# Redesigning an antibody Fv against a GNAT family N-acetyltransferase

The target is a GNAT family N-acetyltransferase from *Corynebacterium hindlerae*.

Target sequence: MLVAQLDDLTPRQVWELLKLRVDVFVVEQHCPYQEIDSIDLTAMHILAYDGPLVGYARVYAEEGVWHLGRLCVGKQARGTGLAQEIMHRALQLCDGPVHLTAQTPLVSWYEAFGFEVSGEEFDWDGIPHTPMRKKFLR

Starting Fv, with heavy (H:) and light (L:) chains each numbered sequentially: VH: EVQLVESGGGLVQPGGSLRLSCATSGYTFSDKDMHWMRQAPGKGLEWVAGIDPKSGSTSYADSVKGRFTISVDKSKNTLYLQMNSLRAEDTAVYYCAREGKKFPILYIPAFDVWGQGTLVTVSS VL: DIQMTQSPSSLSASVGDRVTITCRASQDIDYFLNWYQQKPGKAPKLLIYYTRTLESGVPSRFSGSGSGTDYTLTISSLQPEDFATYYCQQFYDSALTFGAGTKVEIK

Folding the sequences together gives this model.
Amino acid sequence: MLVAQLDDLTPRQVWELLKLRVDVFVVEQHCPYQEIDSIDLTAMHILAYDGPLVGYARVYAEEGVWHLGRLCVGKQARGTGLAQEIMHRALQLCDGPVHLTAQTPLVSWYEAFGFEVSGEEFDWDGIPHTPMRKKFLR
Amino acid sequence: EVQLVESGGGLVQPGGSLRLSCATSGYTFSDKDMHWMRQAPGKGLEWVAGIDPKSGSTSYADSVKGRFTISVDKSKNTLYLQMNSLRAEDTAVYYCAREGKKFPILYIPAFDVWGQGTLVTVSS
Amino acid sequence: DIQMTQSPSSLSASVGDRVTITCRASQDIDYFLNWYQQKPGKAPKLLIYYTRTLESGVPSRFSGSGSGTDYTLTISSLQPEDFATYYCQQFYDSALTFGAGTKVEIK
Repeated sequence: MLVAQLDDLTPRQVWELLKLRVDVFVVEQHCPYQEIDSIDLTAMHILAYDGPLVGYARVYAEEGVWHLGRLCVGKQARGTGLAQEIMHRALQLCDGPVHLTAQTPLVSWYEAFGFEVSGEEFDWDGIPHTPMRKKFLR
Repeated sequence: EVQLVESGGGLVQPGGSLRLSCATSGYTFSDKDMHWMRQAPGKGLEWVAGIDPKSGSTSYADSVKGRFTISVDKSKNTLYLQMNSLRAEDTAVYYCAREGKKFPILYIPAFDVWGQGTLVTVSS
Repeated sequence: DIQMTQSPSSLSASVGDRVTITCRASQDIDYFLNWYQQKPGKAPKLLIYYTRTLESGVPSRFSGSGSGTDYTLTISSLQPEDFATYYCQQFYDSALTFGAGTKVEIK
């Protein structure tokens, strides 16, 4: 897997990660919201290739807490274990507690990695979400 | 309102052929994988075939592989099942169904909308 | 193919009863399981997906649980409209399979 800050990626790699995110979160999920944000400028980007780019996540640290987001896998790579590999790689980058906001039906998937529910469910762009966290054991 | 309406069922002799149609409305046809399920009289549910309308990728149950063909016509928002070399054990109500759950990391083929079904009887 | 064994095949219950239906897979299916309700002459209706997530509009008296090979659908207080046949369906592999069904009848 490739792990880099935005400025260390080629223009082609930046295009590939943004295209994957837009295809999944905007087009597939029907969320016509600003997918690209300023977090992209400072985050660590995790790119998984199998020929084309097939998986992605980002992590960033703020005030002693890591945040994981934009975890996605191309439709053909879903159910192959790739999302688990990306999650493990992302967690290796995090030397502290990790927070994320899960789509509520996926809470069980994140619990398998040691995440626990940390707040009440809320609506985000018409999709129910649940805050989750993973404690740092060291 | 999302609707799926099957048609094309009927009586056919063993070895014969039949083409089922599933007319869809109320959603963007290419967004959702489509499937055929069947249910023999008084029996449980059986998955038959699935298709991704965007890529054209298909999958089939072993019991129908080589005999049945799933296809789509995106211009008509219609799903098809071409059934060849029909056997008595293919007698069932055939349902089309929409795979309604897409998640960024997980494939969950859960069928949130079903048609009313069309009966296929294979009998001499 | 992954075989799904439902039990019981049928049961009789009264309105207000707690009903438990089980589904056992021939191998570990890692929570990749859905539940459907079917009334006579009607198409199946999705109740629960991914072991425990309720489909929109499904009453909270329905719940799902389980792990590994063993999964359970529970109706906490049976209502007149819940008399139906219930099916589990695995999606661990590409060959989707259903259980044989559990018929819930009025006592």

All structures and binding changes described here are computed, and none has been checked by experiment.

## The heavy-chain loops

The first trial, H:p.Asp33Lys, is predicted to diminish binding sharply. H:Asp33, in CDR-H1, forms a salt bridge with target Lys75, and with lysine there the complex has no reliable model. Putting a positive charge beside another probably turns attraction into repulsion. The starting design remains the running best.

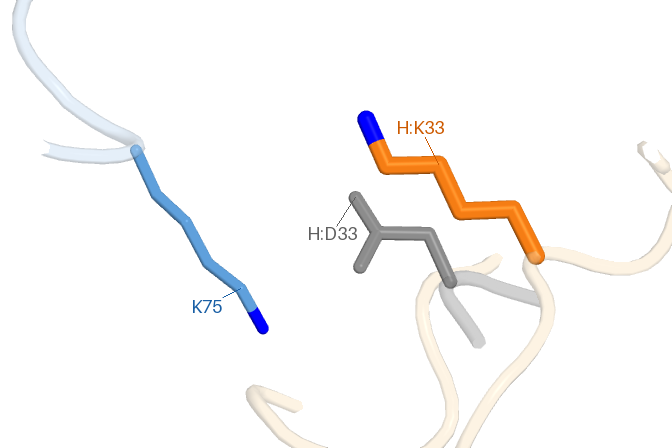
H:p.Asp33Lys near target Lys75, with the old side chain in gray, the new one in orange and target residues in blue, as in all close-ups. Here and below, any dashes link polar atoms that lie close in one sampled model; the description keeps to bonds found in a majority of the models.

Trial 2 pairs H:p.Lys102His with H:p.Leu106Glu in CDR-H3, and predicted affinity is lower. Histidine keeps the lysine's packing on target Glu28 and its backbone hydrogen bond to Gln29, while removing a like charge near Lys75. H:Leu106 lies against target Leu106 and Trp109, but glutamate retains only the tryptophan. Although H:Ile105 gains contact with target Tyr110, a carboxylate on this hydrophobic surface is a plausible liability. The two swaps cannot be judged separately, and neither is kept.

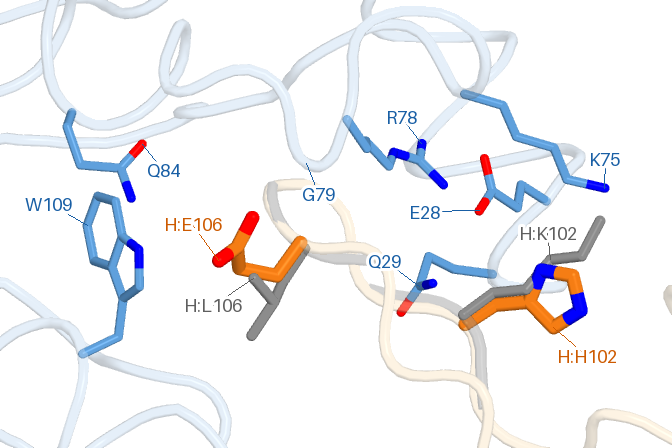
H:p.Lys102His and H:p.Leu106Glu, with target Glu28, Gln29, Lys75 and Trp109 among the residues drawn.

In trial 3, H:p.Leu106Tyr alone makes a far poorer predicted binder. The leucine's fit against target Leu106 and Trp109 gives way to an uncertain docking. An aromatic ring might seem a natural partner for tryptophan, but tyrosine may be too long and rigid for the space.

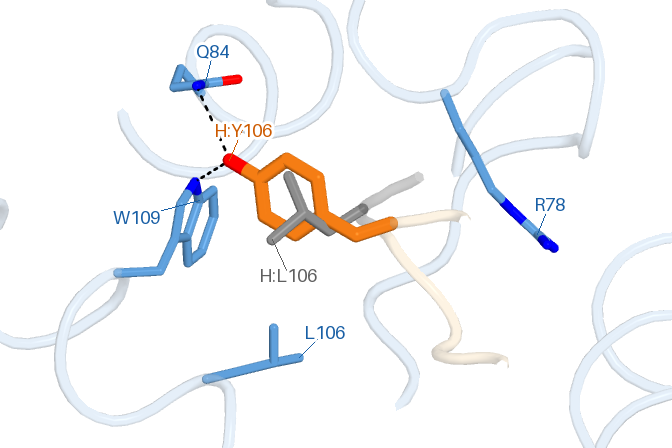
H:p.Leu106Tyr with target Arg78, Gln84, Leu106 and Trp109.

With H:p.Leu106Trp in trial 4, computed binding again goes down steeply, and the Fv cannot be placed with confidence. Tryptophan offers plenty of nonpolar surface, so the leucine's packing seems to depend on shape as well as hydrophobicity.

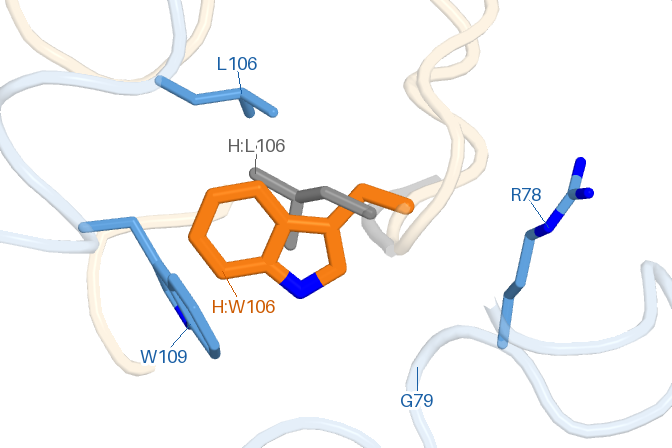
H:p.Leu106Trp with target Arg78, Gly79, Leu106 and Trp109.

Trial 5, H:p.Asp33Thr, is expected to hurt badly. No dependable complex emerges. Threonine is small and neutral and cannot form the salt bridge to target Lys75, which suggests that merely avoiding repulsion is not enough here.

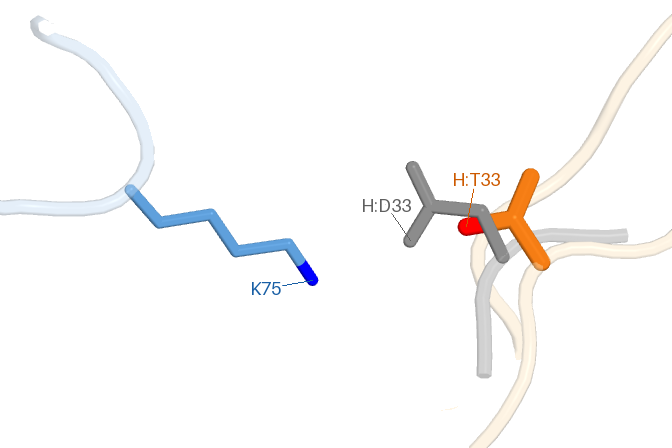
H:p.Asp33Thr beside target Lys75.

Predicted affinity is far lower in trial 6, which combines H:p.Lys102Asp and H:p.Pro104Tyr. H:Pro104 nestles among target Val24, Phe25, Gln29 and Cys72, and its backbone hydrogen-bonds to Arg78 and the Val73 backbone. The variant's position is too uncertain to read contacts from. Tyrosine could crowd this pocket and loosen the loop, while aspartate would bring a negative charge toward target Glu28. Either could be responsible.

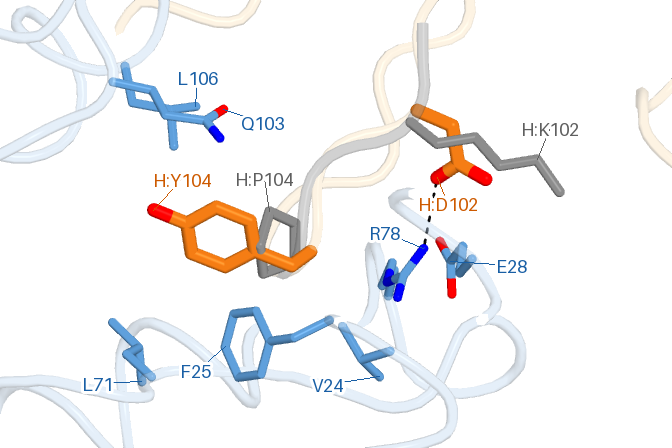
H:p.Pro104Tyr and H:p.Lys102Asp, with target Val24, Phe25, Glu28 and Arg78 among the residues drawn.

Trial 7 tests H:p.Asp33Glu, and computed binding drops a long way. Glutamate still forms the salt bridge with target Lys75, so the contacts do not explain the loss. Perhaps the extra methylene is awkward to accommodate. Taken together, the swaps here suggest that both the charge and the length of aspartate matter.

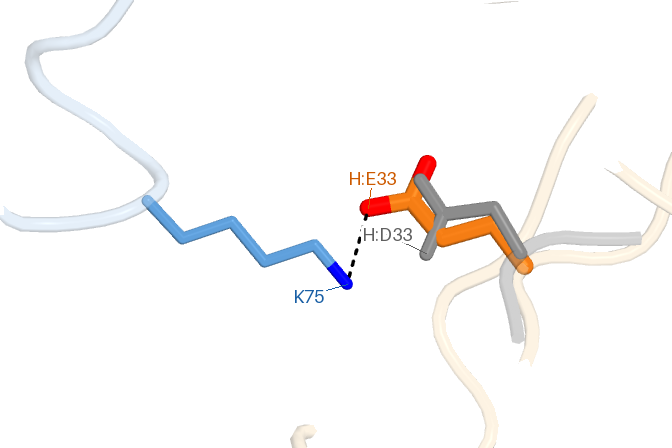
H:p.Asp33Glu beside target Lys75.

H:p.Leu106Arg, in trial 8, is predicted to diminish binding severely. It leaves no trustworthy docking in place of the leucine's contacts with target Leu106 and Trp109. A long, charged side chain is presumably a poor match for a patch that seems to suit a compact aliphatic one. The starting design is still the running best.

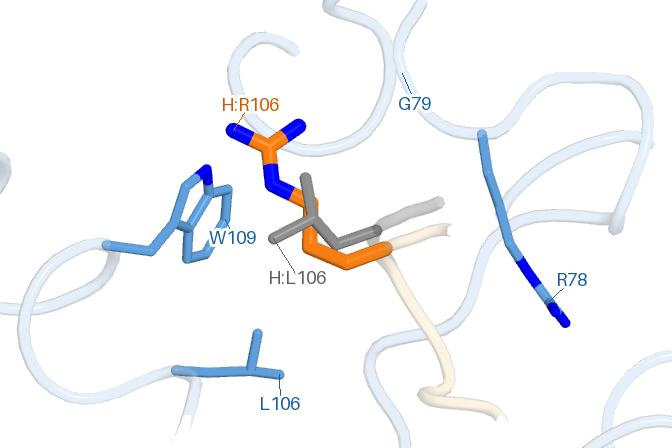
H:p.Leu106Arg with target Arg78, Gly79, Leu106 and Trp109.

## The light chain and CDR-H3 along the Pro105–Glu111 helix

Trial 9 makes two swaps in CDR-L2, L:p.Arg52Tyr and L:p.Thr53Met, giving a much poorer predicted binder. L:Arg52 hydrogen-bonds to target Ser108 and forms a salt bridge with Glu111, while L:Thr53 rests on Pro105 of the same helix. The variant has no well-defined placement. Tyrosine cannot replace the charge pair, although methionine may share the blame.

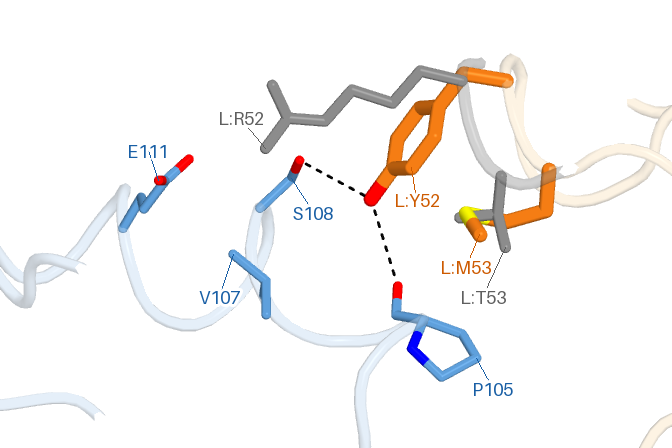
L:p.Arg52Tyr and L:p.Thr53Met with target Pro105, Val107, Ser108 and Glu111.

The pairing of H:p.Ile105Val and L:p.Arg52Leu in trial 10 is expected to hurt considerably. H:Ile105 fills a largely hydrophobic pocket of target Leu71, Cys72, Ala83, Leu106 and Trp109, and the shorter valine no longer reaches Cys72. On the light chain, leucine only grazes target Ser108 and loses both the hydrogen bond and the salt bridge. That looks the greater sacrifice, but the pair does not separate the effects.

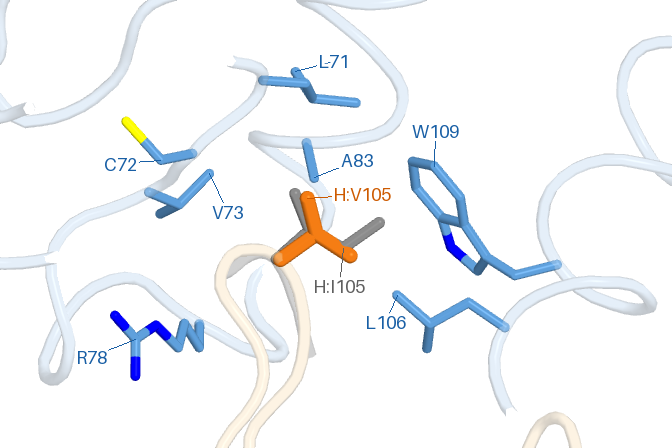
H:p.Ile105Val among target Leu71, Cys72, Val73, Arg78, Ala83, Leu106 and Trp109.

In trial 11, L:p.Arg52Met alone sends computed binding far down, with no convincing model of the complex. Methionine has much of arginine's length and flexibility but lacks its guanidinium group. This points to the polar bonds with target Ser108 and Glu111 as what the arginine contributes.

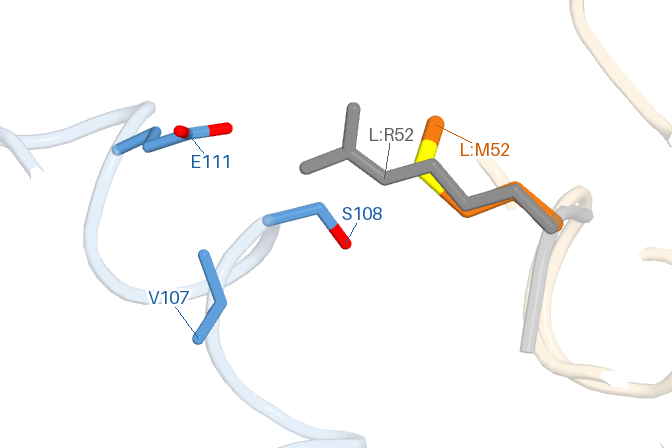
L:p.Arg52Met with target Val107, Ser108 and Glu111.

Trial 12, L:p.Tyr31Leu, is predicted to boost binding. The tyrosine, in CDR-L1, has no consistent contact with the target, and leucine just brushes target Ser108. So faint a contact hardly explains the gain, though a smaller side chain might let neighboring loops settle against the helix. This design becomes the running best.

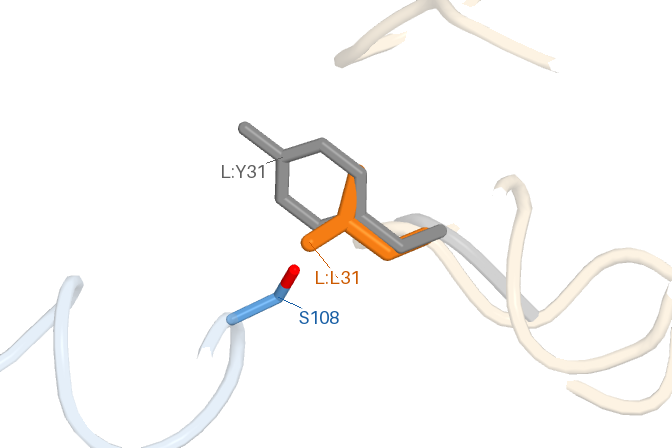
L:p.Tyr31Leu near target Ser108.

Trial 13 adds H:p.Asp52Glu and H:p.Ile105Tyr, and predicted affinity is lower than for the new running best. In CDR-H2, glutamate keeps the aspartate's salt bridge to target Lys75 and also packs against it. Tyrosine keeps the isoleucine's pocket contacts, which now include target Tyr110, and adds packing on Val73 and a hydrogen bond to Tyr110. L:Thr53 also gains a hydrogen bond to the target Pro105 backbone.

However, H:Pro104 loses its packing on target Val24, Gln29 and Cys72. The larger ring may gain its contacts by displacing its neighbor, although the glutamate could also contribute to the decline. Both swaps are dropped.

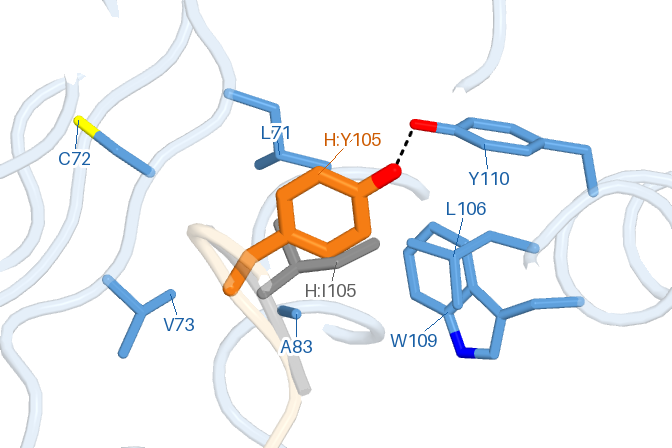
H:p.Ile105Tyr among target Leu71, Cys72, Val73, Ala83, Leu106, Trp109 and Tyr110.

Trial 14 repeats L:p.Arg52Met, now alongside L:Leu31, and the result is a far poorer predicted binder. This time the model can be read: methionine skims target Ser108, with no hydrogen bond and no salt bridge to Glu111. The change in CDR-L1 apparently cannot make up for the missing arginine.

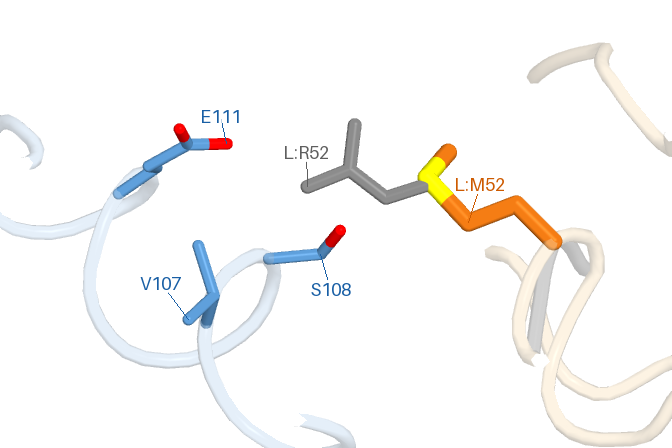
L:p.Arg52Met with target Val107, Ser108 and Glu111.

## CDR-H3 beside Glu28 and Gln29

Computed binding goes up in trial 15, with H:p.Lys102Thr. Threonine preserves the packing on target Glu28 and the backbone hydrogen bond to Gln29, and adds a hydrogen bond to Glu28. Nearby, H:Pro104 trades contact with target Gln29 for Gln103. The new bond may help, as may removing a positive charge from the neighborhood of target Lys75. The swap joins L:Leu31 in the running best.

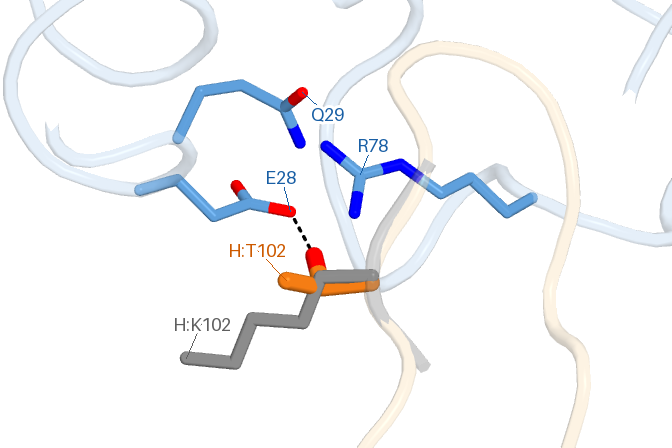
H:p.Lys102Thr with target Glu28, Gln29 and Arg78.

Trial 16 combines H:p.Lys32Arg with H:p.Thr102Leu and yields a better predicted binder. Neither lysine nor arginine at H:32, in CDR-H1, touches the target consistently. Leucine gives up the threonine's hydrogen bond to target Glu28 but packs on both Glu28 and Lys75, presumably along their aliphatic stems. The backbone bond to target Gln29 survives, and H:Pro104 regains its packing there.

The threonine's hydrogen bond is thus dispensable in this setting, and neutrality is what threonine and leucine share. An indirect effect of the arginine cannot be excluded, so credit goes to the pair, and both are carried forward.

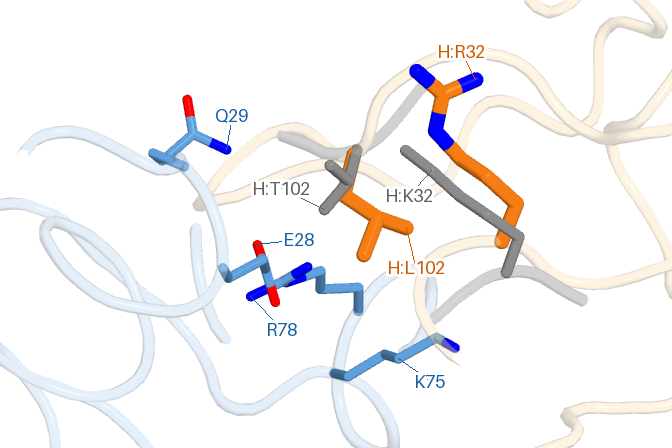
H:p.Thr102Leu and H:p.Lys32Arg with target Glu28, Gln29, Lys75 and Arg78.

## CDR-L2 beside Ser108

In trial 17, L:p.Arg52His with L:p.Thr53Met is expected to hurt binding. Histidine packs on target Ser108 and keeps the hydrogen bond, but the salt bridge to Glu111 is gone. Methionine rests on target Pro105 as threonine does, while L:Tyr50 loses its packing on Ser108 and Trp109. The decline is milder than in the other trials replacing this arginine, perhaps because the hydrogen bond remains, though the backgrounds and accompanying swaps differ. Neither swap is kept.

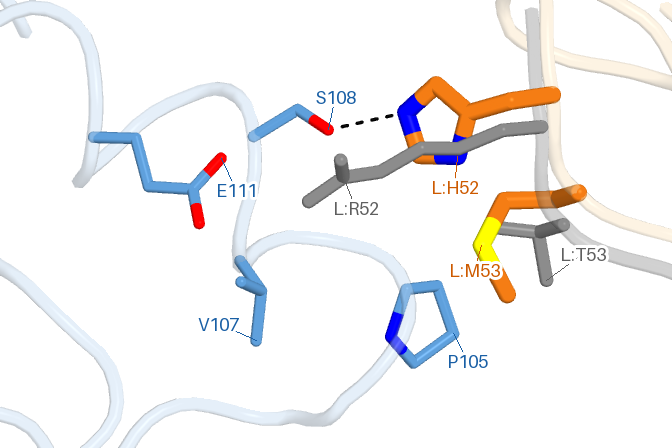
L:p.Arg52His and L:p.Thr53Met with target Pro105, Val107, Ser108 and Glu111.

## The whole interface

The best design overall comes from trial 16 and carries L:p.Tyr31Leu, H:p.Lys32Arg and H:p.Lys102Leu. Its interface is confidently modelled, and its predicted affinity is far higher than that of the starting Fv.

Final design: VH: EVQLVESGGGLVQPGGSLRLSCATSGYTFSDRDMHWMRQAPGKGLEWVAGIDPKSGSTSYADSVKGRFTISVDKSKNTLYLQMNSLRAEDTAVYYCAREGKLFPILYIPAFDVWGQGTLVTVSS VL: DIQMTQSPSSLSASVGDRVTITCRASQDIDLFLNWYQQKPGKAPKLLIYYTRTLESGVPSRFSGSGSGTDYTLTISSLQPEDFATYYCQQFYDSALTFGAGTKVEIK

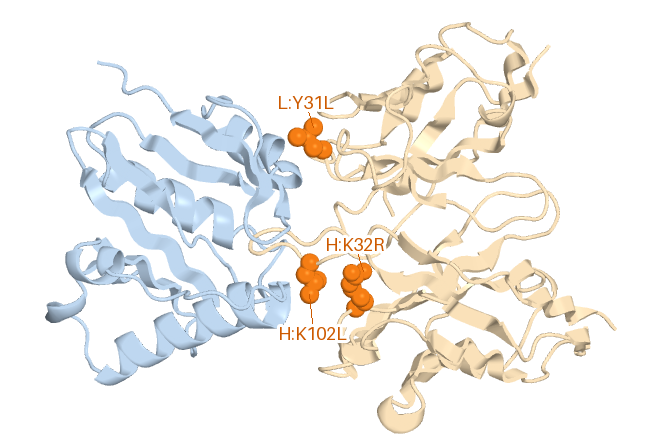
The final complex, with the target in pale blue, the binder in pale orange and side chains that differ from the start as orange spheres.

The predictions favor a closely fitted, hydrophobic CDR-H3 flanked by charge pairs. H:Phe103 lies on target Pro105 and Leu106, H:Pro104 sits by Val24 and Phe25, H:Ile105 fills the pocket by Leu71, and H:Leu106 covers target Leu106 and Trp109. Leucine is preferred at H:106 over aromatic or charged residues. Proline and isoleucine are the safest choices at H:104 and H:105, although their replacements appear only in paired swaps.

On one flank, target Lys75 pairs with H:Asp33 and H:Asp52, and even glutamate is disfavored at H:33. On the other, target Ser108 and Glu111 call for arginine at L:52, with L:Tyr49, L:Tyr50 and L:Thr53 packing along the same helix.

The predicted gains come at the margins, with leucine at L:31 and a neutral threonine or leucine at H:102, the latter alongside H:Arg32. The models argue against placing positive charge next to target Lys75, giving up the flanking salt bridges, or enlarging the core side chains simply to make more contacts.